Engineer: The target is a BPL/LPL catalytic domain-containing protein from Burkholderiales: MDETVLPVLRRASGGGAVLAGPWLLRATVSLPPQHLLTRGGIVAAARWFGDVHLHWLRAQGIDGAQLYEGPTTDHWACFAGRGPGEIVVDGRKIAGIAQRWGAARVTLSAGTLITPPPWPLLVRALRRAGEDVAELDDSAISAQQCLRQPVRAAAWAAALRELLLADVA

The starting minibinder is: DEIYIIFWFFFPDDDDGDVLGLEITLKLTIDDGEIKVKGFDPKLYNDNGASIKESTPKFDDDGRLVELSLVLENEDGDDKTFTIDFN

The predicted pose of the binder on its target:
């Protein structure tokens, strides 16, 4: 893997680091603050966005997908931390969710692991210890690992788009 | 009352073994409880020196994007055509 073509994503809202690459499908919804889905505040918005992703992942065949309902934990790596509205499969995180609440816009963002990330590359890029690779392997899971078959990112994005379109009306 | 739905994903350039990052933005409004699509905007964000010369979406009878054809021009001025299948 050539590191010169892979950006490391760090978010201003916190939540740890992740490498952007073919393993990661990202979706963002930007809403005006008066929208019905944003009027209920941060917790309600996270629940809604997480529920959409849960339905999506189950519709794609990941029947074991569940909303994370435990305490928030921080970690230097995004997919080793846990937070509200995020999706786990057997305790391993498959989708992370973040929000940004500004005066003009509310932005809900998600990153879903489509294929296994190159955890050794992330550990090396951030100068972490080699033992951290095993921790990341244990903390996260991808759609390809769950389904034991290749996953087509474009088709998965289209399916998520349809669910988001149905709900934002 | 504008709503944006934005996706980022990568697709392979099988000829060269490279991957290209694609950002697709849908711009929507709500009129009397009905969604109206105002815009569809593809952009490269991991372009390896390429730019989009042409983009041609294909929609089914229900208005769903089912295919996107891109003509990419590399830094040498050569064109490549990619077809992304959303089915």

Analyst: Every structure and binding effect here comes from computer prediction, not measurement.

Engineer: I'd welcome your opinion on whether mutating the binder's asparagine 46 to tyrosine pushes affinity up or down.

Analyst: Up, by prediction. Asn46, on the binder's third strand, hydrogen bonds to the backbone of the target's Val5. Tyrosine trades that bond for contact with Val5 and Leu6, nonpolar neighbours that probably suit a ring. This variant becomes the current lead.

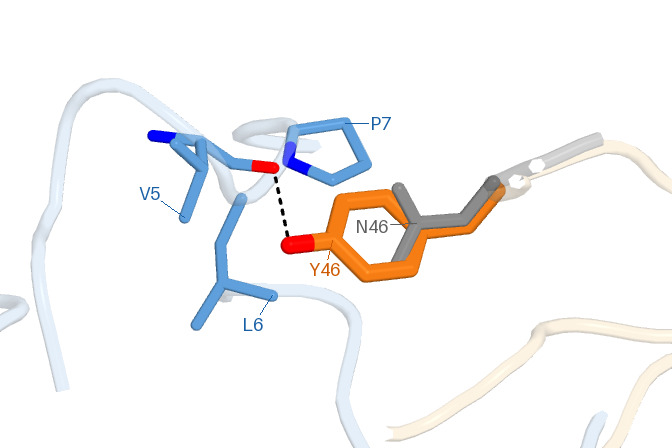
Asparagine 46 to tyrosine beside the target's Val5, Leu6 and Pro7, with the old side chain gray, the new one orange and target residues blue. Only one of the repeated predictions is pictured each time, with dashes for its possible hydrogen bonds; the text follows the consensus of the predictions, so the two can differ.

Engineer: Is the phenylalanine 86 to histidine variant predicted to strengthen or weaken binding?

Analyst: To weaken it sharply. Phe86, in the binder's tail, rests against Ala154 and Ala158 on a target helix. With histidine, no reliable complex emerges. A polar ring is probably a poor cover for those methyl groups.

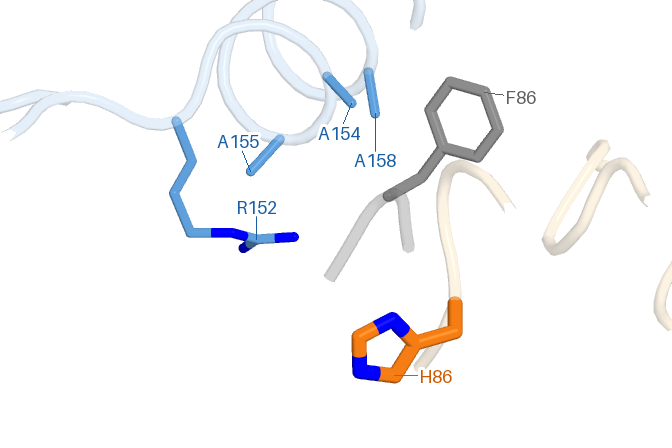
Phenylalanine 86 to histidine, overlaid on the earlier pose, near the target's Ala154 and Ala158.

Engineer: Does phenylalanine 86 to proline disrupt association with the target?

Analyst: Yes, severely in the prediction, and the binder's placement is again uncertain. Proline is nonpolar, but it is short and constrains the backbone, so it may not reach the alanines that Phe86 covers.

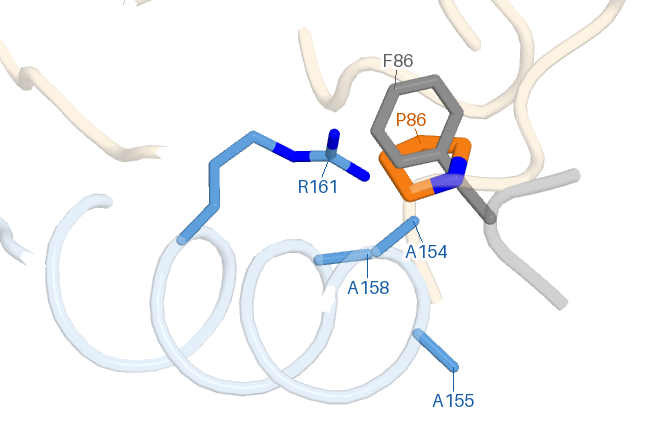
Phenylalanine 86 to proline, overlaid on the earlier pose, near the target's Ala154 and Ala158.

Engineer: What do phenylalanine 7 to leucine, isoleucine 30 to valine and phenylalanine 86 to methionine do together?

Analyst: Nothing notable; predicted binding holds steady, so the current lead stays. On the binder's first strand, Leu7 keeps contact with the target's Ala27, Ala157, Leu160 and Arg161 but loses Leu164. Val30 gives up only glancing contacts. Met86 still covers the target's Ala154 and Ala158, suggesting that a long nonpolar chain can replace the ring.

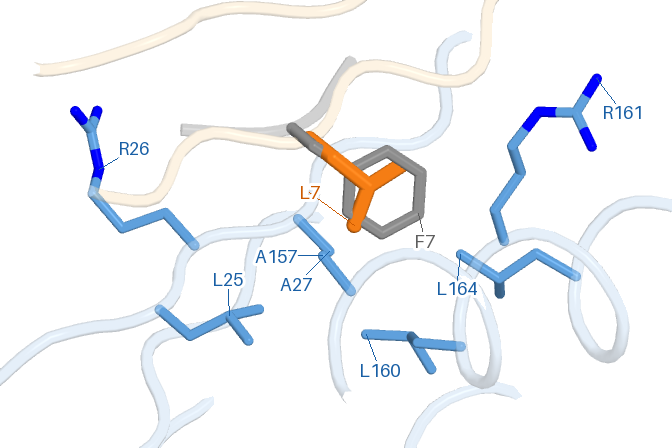
Phenylalanine 7 to leucine among the target's Ala27, Ala157, Leu160, Arg161 and Leu164.

Engineer: Would isoleucine 3 to glycine, phenylalanine 10 to lysine and leucine 26 to tyrosine push affinity up or down?

Analyst: Far down, as modelled, with no dependable binding arrangement. In the current lead, Ile3 touches the target's Leu31, His35 and Val168, Phe10 lies over its Ala20 to Pro22, and Leu26 meets its Arg161. Removing one nonpolar side chain, making another charged and enlarging the third could each hurt, but I can't separate them.

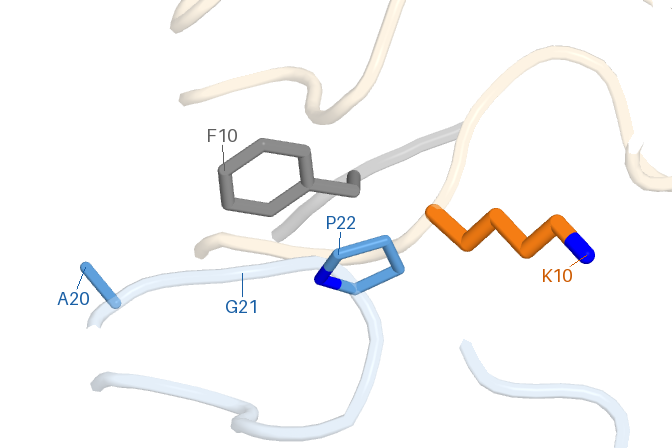
Phenylalanine 10 to lysine beside the target's Ala20, Gly21 and Pro22.

Engineer: Is asparagine 87 to isoleucine predicted to strengthen or weaken binding?

Analyst: Neither; it stays about the same, and the mutation isn't kept. This terminal binder residue hydrogen bonds through its backbone to the target's Arg152, which isoleucine does too. Elsewhere, the binder gains contacts with the target's Arg161, while its Arg64 and Asp85 lose their salt bridges.

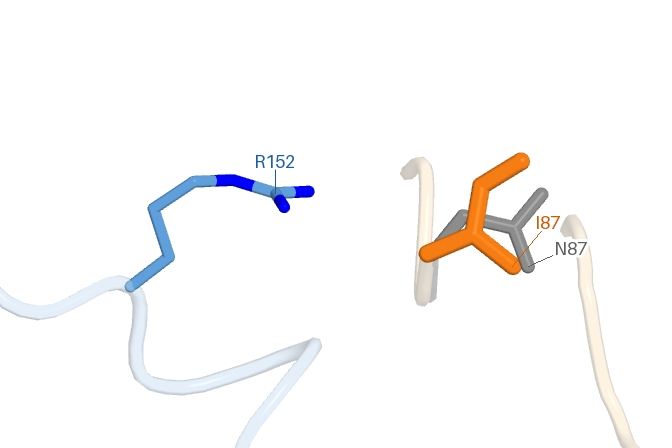
Asparagine 87 to isoleucine beside the target's Arg152.

Engineer: Do glutamate 2 to arginine, isoleucine 30 to valine and phenylalanine 86 to leucine disrupt association?

Analyst: Yes, predicted association suffers badly, and the complex can't be modelled with confidence. Glu2 has a backbone hydrogen bond to the target's Arg105, so arginine there might bring repulsion. Leucine may also cover the target's alanines less well than Phe86. Val30 appears in an earlier, neutral variant, which makes it less suspect, but no mutation is isolated.

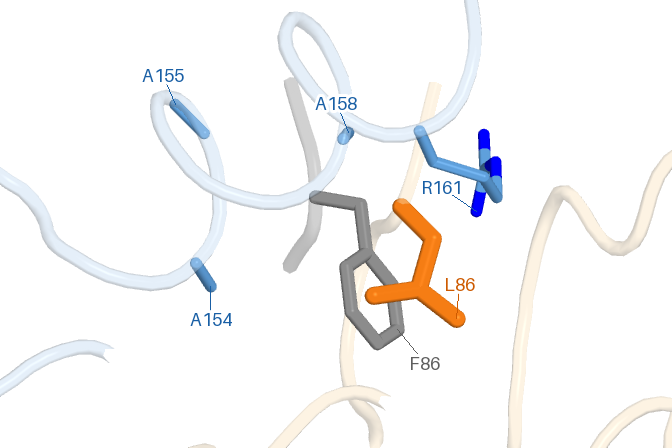
Phenylalanine 86 to leucine near the target's Ala154 and Ala158.

Engineer: What does isoleucine 6 to threonine do to binding?

Analyst: It strengthens predicted binding, giving a new current lead. Both residues pair backbone to backbone with Thr28 on a target strand. Threonine keeps the branched shape that favors strands while being more polar, which may suit that neighbour. The contacts don't explain the gain, though; the binder's Phe7 even loses the target's Leu164.

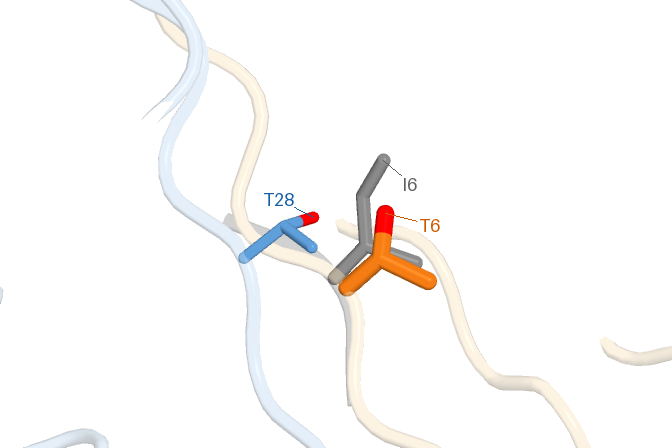
Isoleucine 6 to threonine beside the target's Thr28.

Engineer: Which way does arginine 64 to tyrosine push affinity?

Analyst: Steeply down, in the prediction. Arg64, in a binder loop, lies against the target's Glu162 and Leu165 and forms a salt bridge with Glu162. Tyrosine only touches Glu162. Losing the charge probably matters, though earlier variants lose that bridge at no net cost, so it may not be the whole reason.

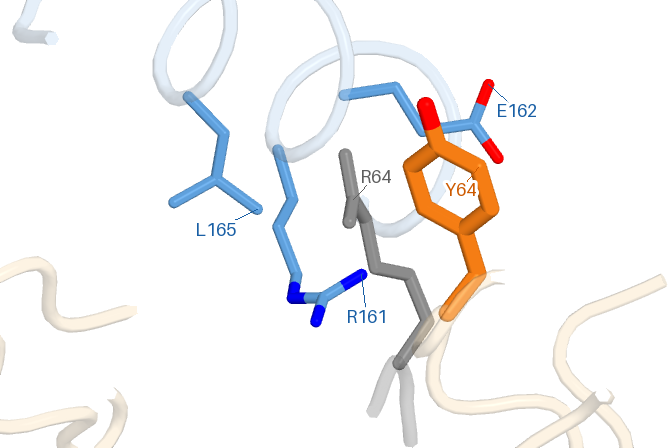
Arginine 64 to tyrosine near the target's Arg161, Glu162 and Leu165.

Engineer: Are isoleucine 5 to threonine, glutamate 23 to proline and arginine 64 to glutamate predicted to strengthen or weaken binding?

Analyst: To weaken it greatly, leaving no trustworthy complex. Threonine adds polarity where Ile5 meets the target's Leu164 and Leu165, and Glu64 would face the like charge of its Glu162. Glu23 has no lasting target contact, but proline could distort the binder's second strand. Any of these might be responsible.

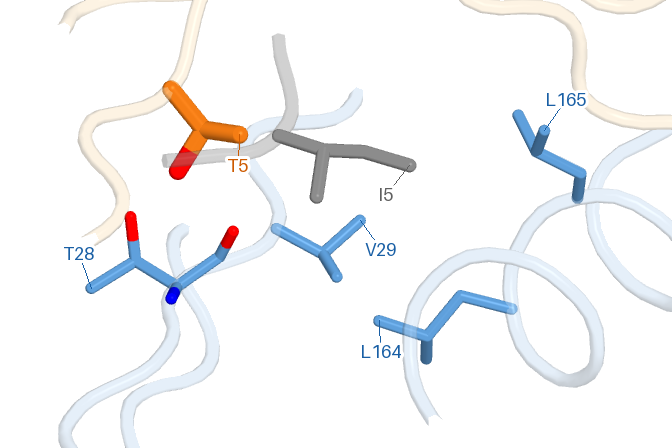
Isoleucine 5 to threonine, overlaid on the earlier pose, near the target's Val29, Leu164 and Leu165.

Engineer: Does returning tyrosine 46 to asparagine disrupt association?

Analyst: Yes, predicted association weakens. In the current lead, Tyr46 leans on the target's Pro7, whereas asparagine finds no consistent partner. The ring's exact neighbours shift between models, but it seems useful against the target's N-terminal stretch, and it stays.

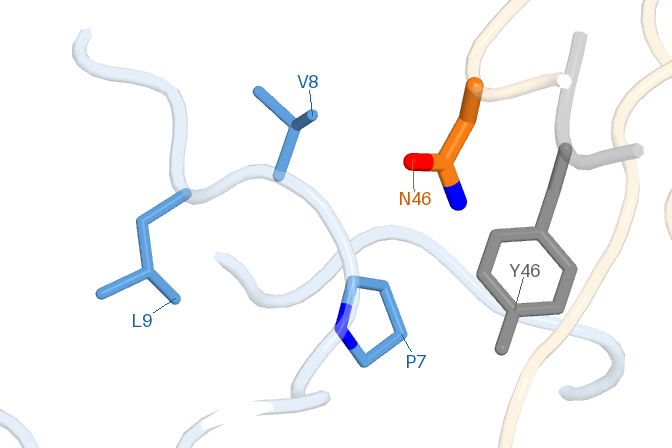
Tyrosine 46 to asparagine near the target's Pro7, Val8 and Leu9.

Engineer: What do tryptophan 8 to tyrosine, isoleucine 30 to leucine and arginine 64 to tyrosine do to binding?

Analyst: They weaken it in the model. Tyr8 keeps the backbone pairing and contact with the target's Arg26, but the smaller ring misses Thr28. Leu30 touches the target's Ala169, as isoleucine does. Tyr64 keeps the target's Leu165 and loses Glu162. The drop is milder than with Tyr64 alone, for reasons the contacts don't show.

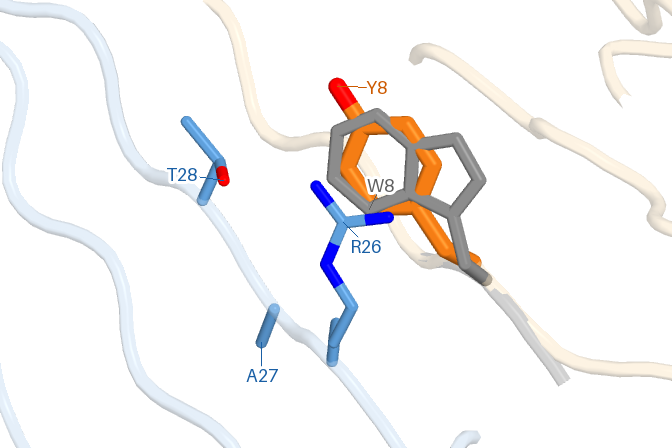
Tryptophan 8 to tyrosine beside the target's Arg26, Ala27 and Thr28.

Engineer: What's your opinion on leucine 44 to arginine: affinity up or down?

Analyst: Down a long way, as computed. Neither residue, on the binder's third strand, keeps contact with the target, so the effect is probably indirect, perhaps a charge unsettling the binder's own packing. The binder's Arg64 ends up near the target's like-charged Arg161, and its Ile30 loses Ala169.

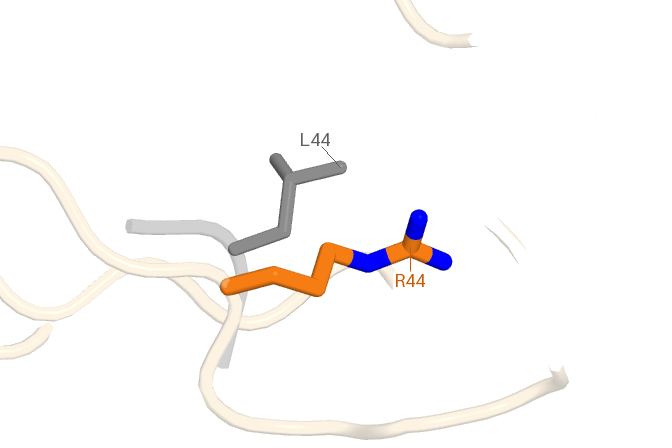
Leucine 44 to arginine, with no target residue near enough to draw.

Engineer: Is aspartate 18 to glutamate predicted to strengthen or weaken binding?

Analyst: To strengthen it, and this becomes the current lead. Neither side chain in this binder loop holds on to the target. The binder's Phe10 gains the target's Met1, and its Ile35 shifts from the target's Leu165 to Val168. A small repositioning is plausible, but the cause is unclear.

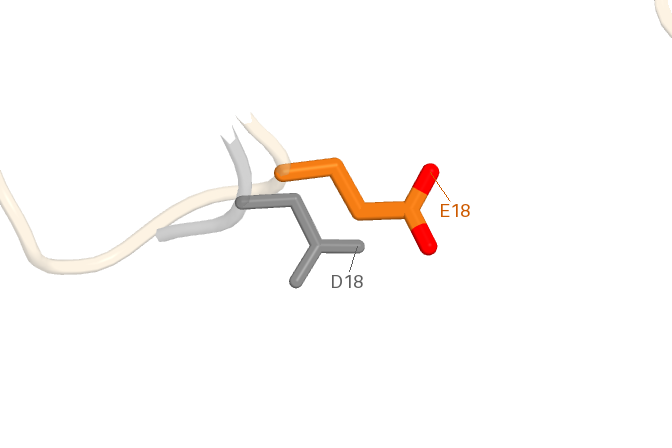
Aspartate 18 to glutamate, with no target residue near enough to draw.

Engineer: Do tyrosine 4 to phenylalanine, phenylalanine 7 to methionine and valine 19 to leucine disrupt association?

Analyst: No, association is predicted to improve, and all three join the current lead. Phe4 keeps the backbone pairing with the target's Ser30 and contact with Arg105, so the hydroxyl looks dispensable. Flexible Met7 fits the same site among the target's Ala27, Ala157, Leu160 and Arg161. Leu19 meets the target's Pro22, where valine touches Met1. The binder's Ile5 and Trp8 also gain contacts, but no single mutation can take the credit.

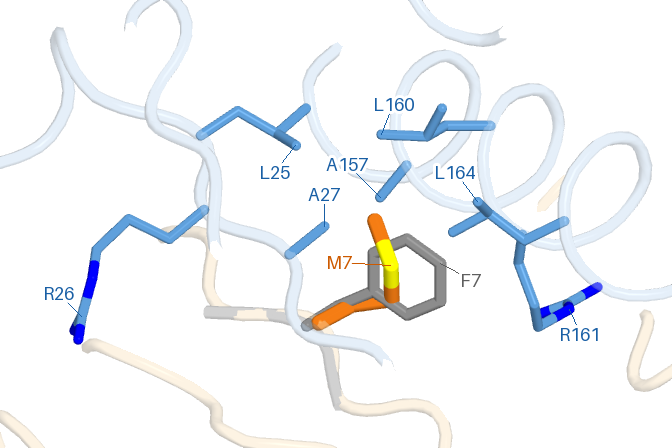
Phenylalanine 7 to methionine among the target's Ala27, Ala157, Leu160 and Arg161.

Engineer: What does arginine 64 to tyrosine do on this background?

Analyst: It weakens predicted binding, so Arg64 stays. Tyrosine touches the target's Glu162 and adds Leu165, but cannot form arginine's salt bridge. Extra nonpolar contact apparently doesn't replace a long, positive side chain here.

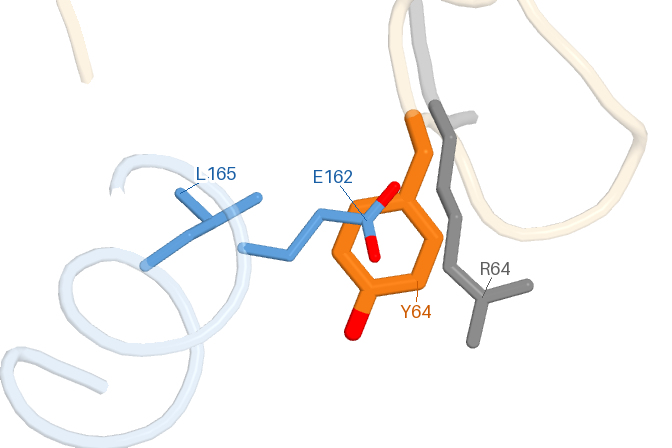
Arginine 64 to tyrosine beside the target's Glu162 and Leu165.

Engineer: Which design comes out best overall?

Analyst: The current lead, carrying Phe4, Thr6, Met7, Glu18, Leu19 and Tyr46. It has a confidently modelled interface and is predicted to bind far better than the start: DEIFITMWFFFPDDDDGELLGLEITLKLTIDDGEIKVKGFDPKLYYDNGASIKESTPKFDDDGRLVELSLVLENEDGDDKTFTIDFN

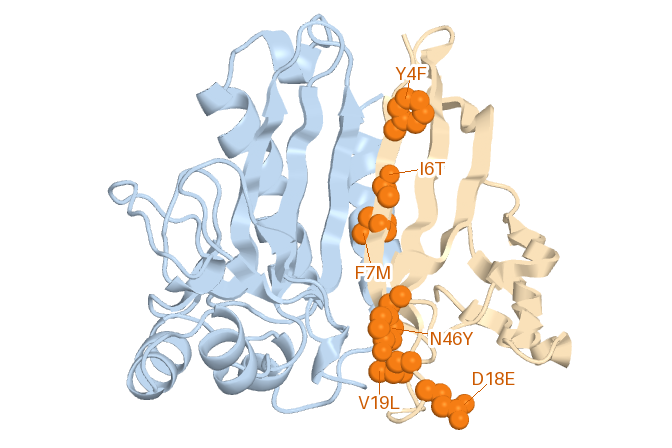
The final complex, with the target pale blue, the binder pale orange and side chains that differ from the start as orange spheres.

Engineer: What does this target want from a binder?

Analyst: The predictions favor a strand whose backbone pairs with the target's Ser30, Thr28 and Arg26, through binder positions 4, 6 and 8. The best design has aromatic rings at 4 and 8 and threonine at 6. Nonpolar side chains at 3, 5, 7 and 9 face the target's helix from Ala153 to Val168, with phenylalanine, leucine or methionine apparently workable at 7.

Around that strand, they favor tyrosine at 46 against the target's N-terminal stretch, arginine at 64 beside its Glu162, and phenylalanine, or perhaps methionine, at 86 over its Ala154 and Ala158. The binder's Phe10 and Leu19 cover the target's Pro22 loop, and glutamate is preferred to aspartate at 18.

They argue against histidine or proline at 86, tyrosine at 64 and arginine at 44, even though that position doesn't touch the target. Removing or adding polarity to the nonpolar side chains at 3, 5 and 10 also looks risky, although that evidence comes only from combined mutations.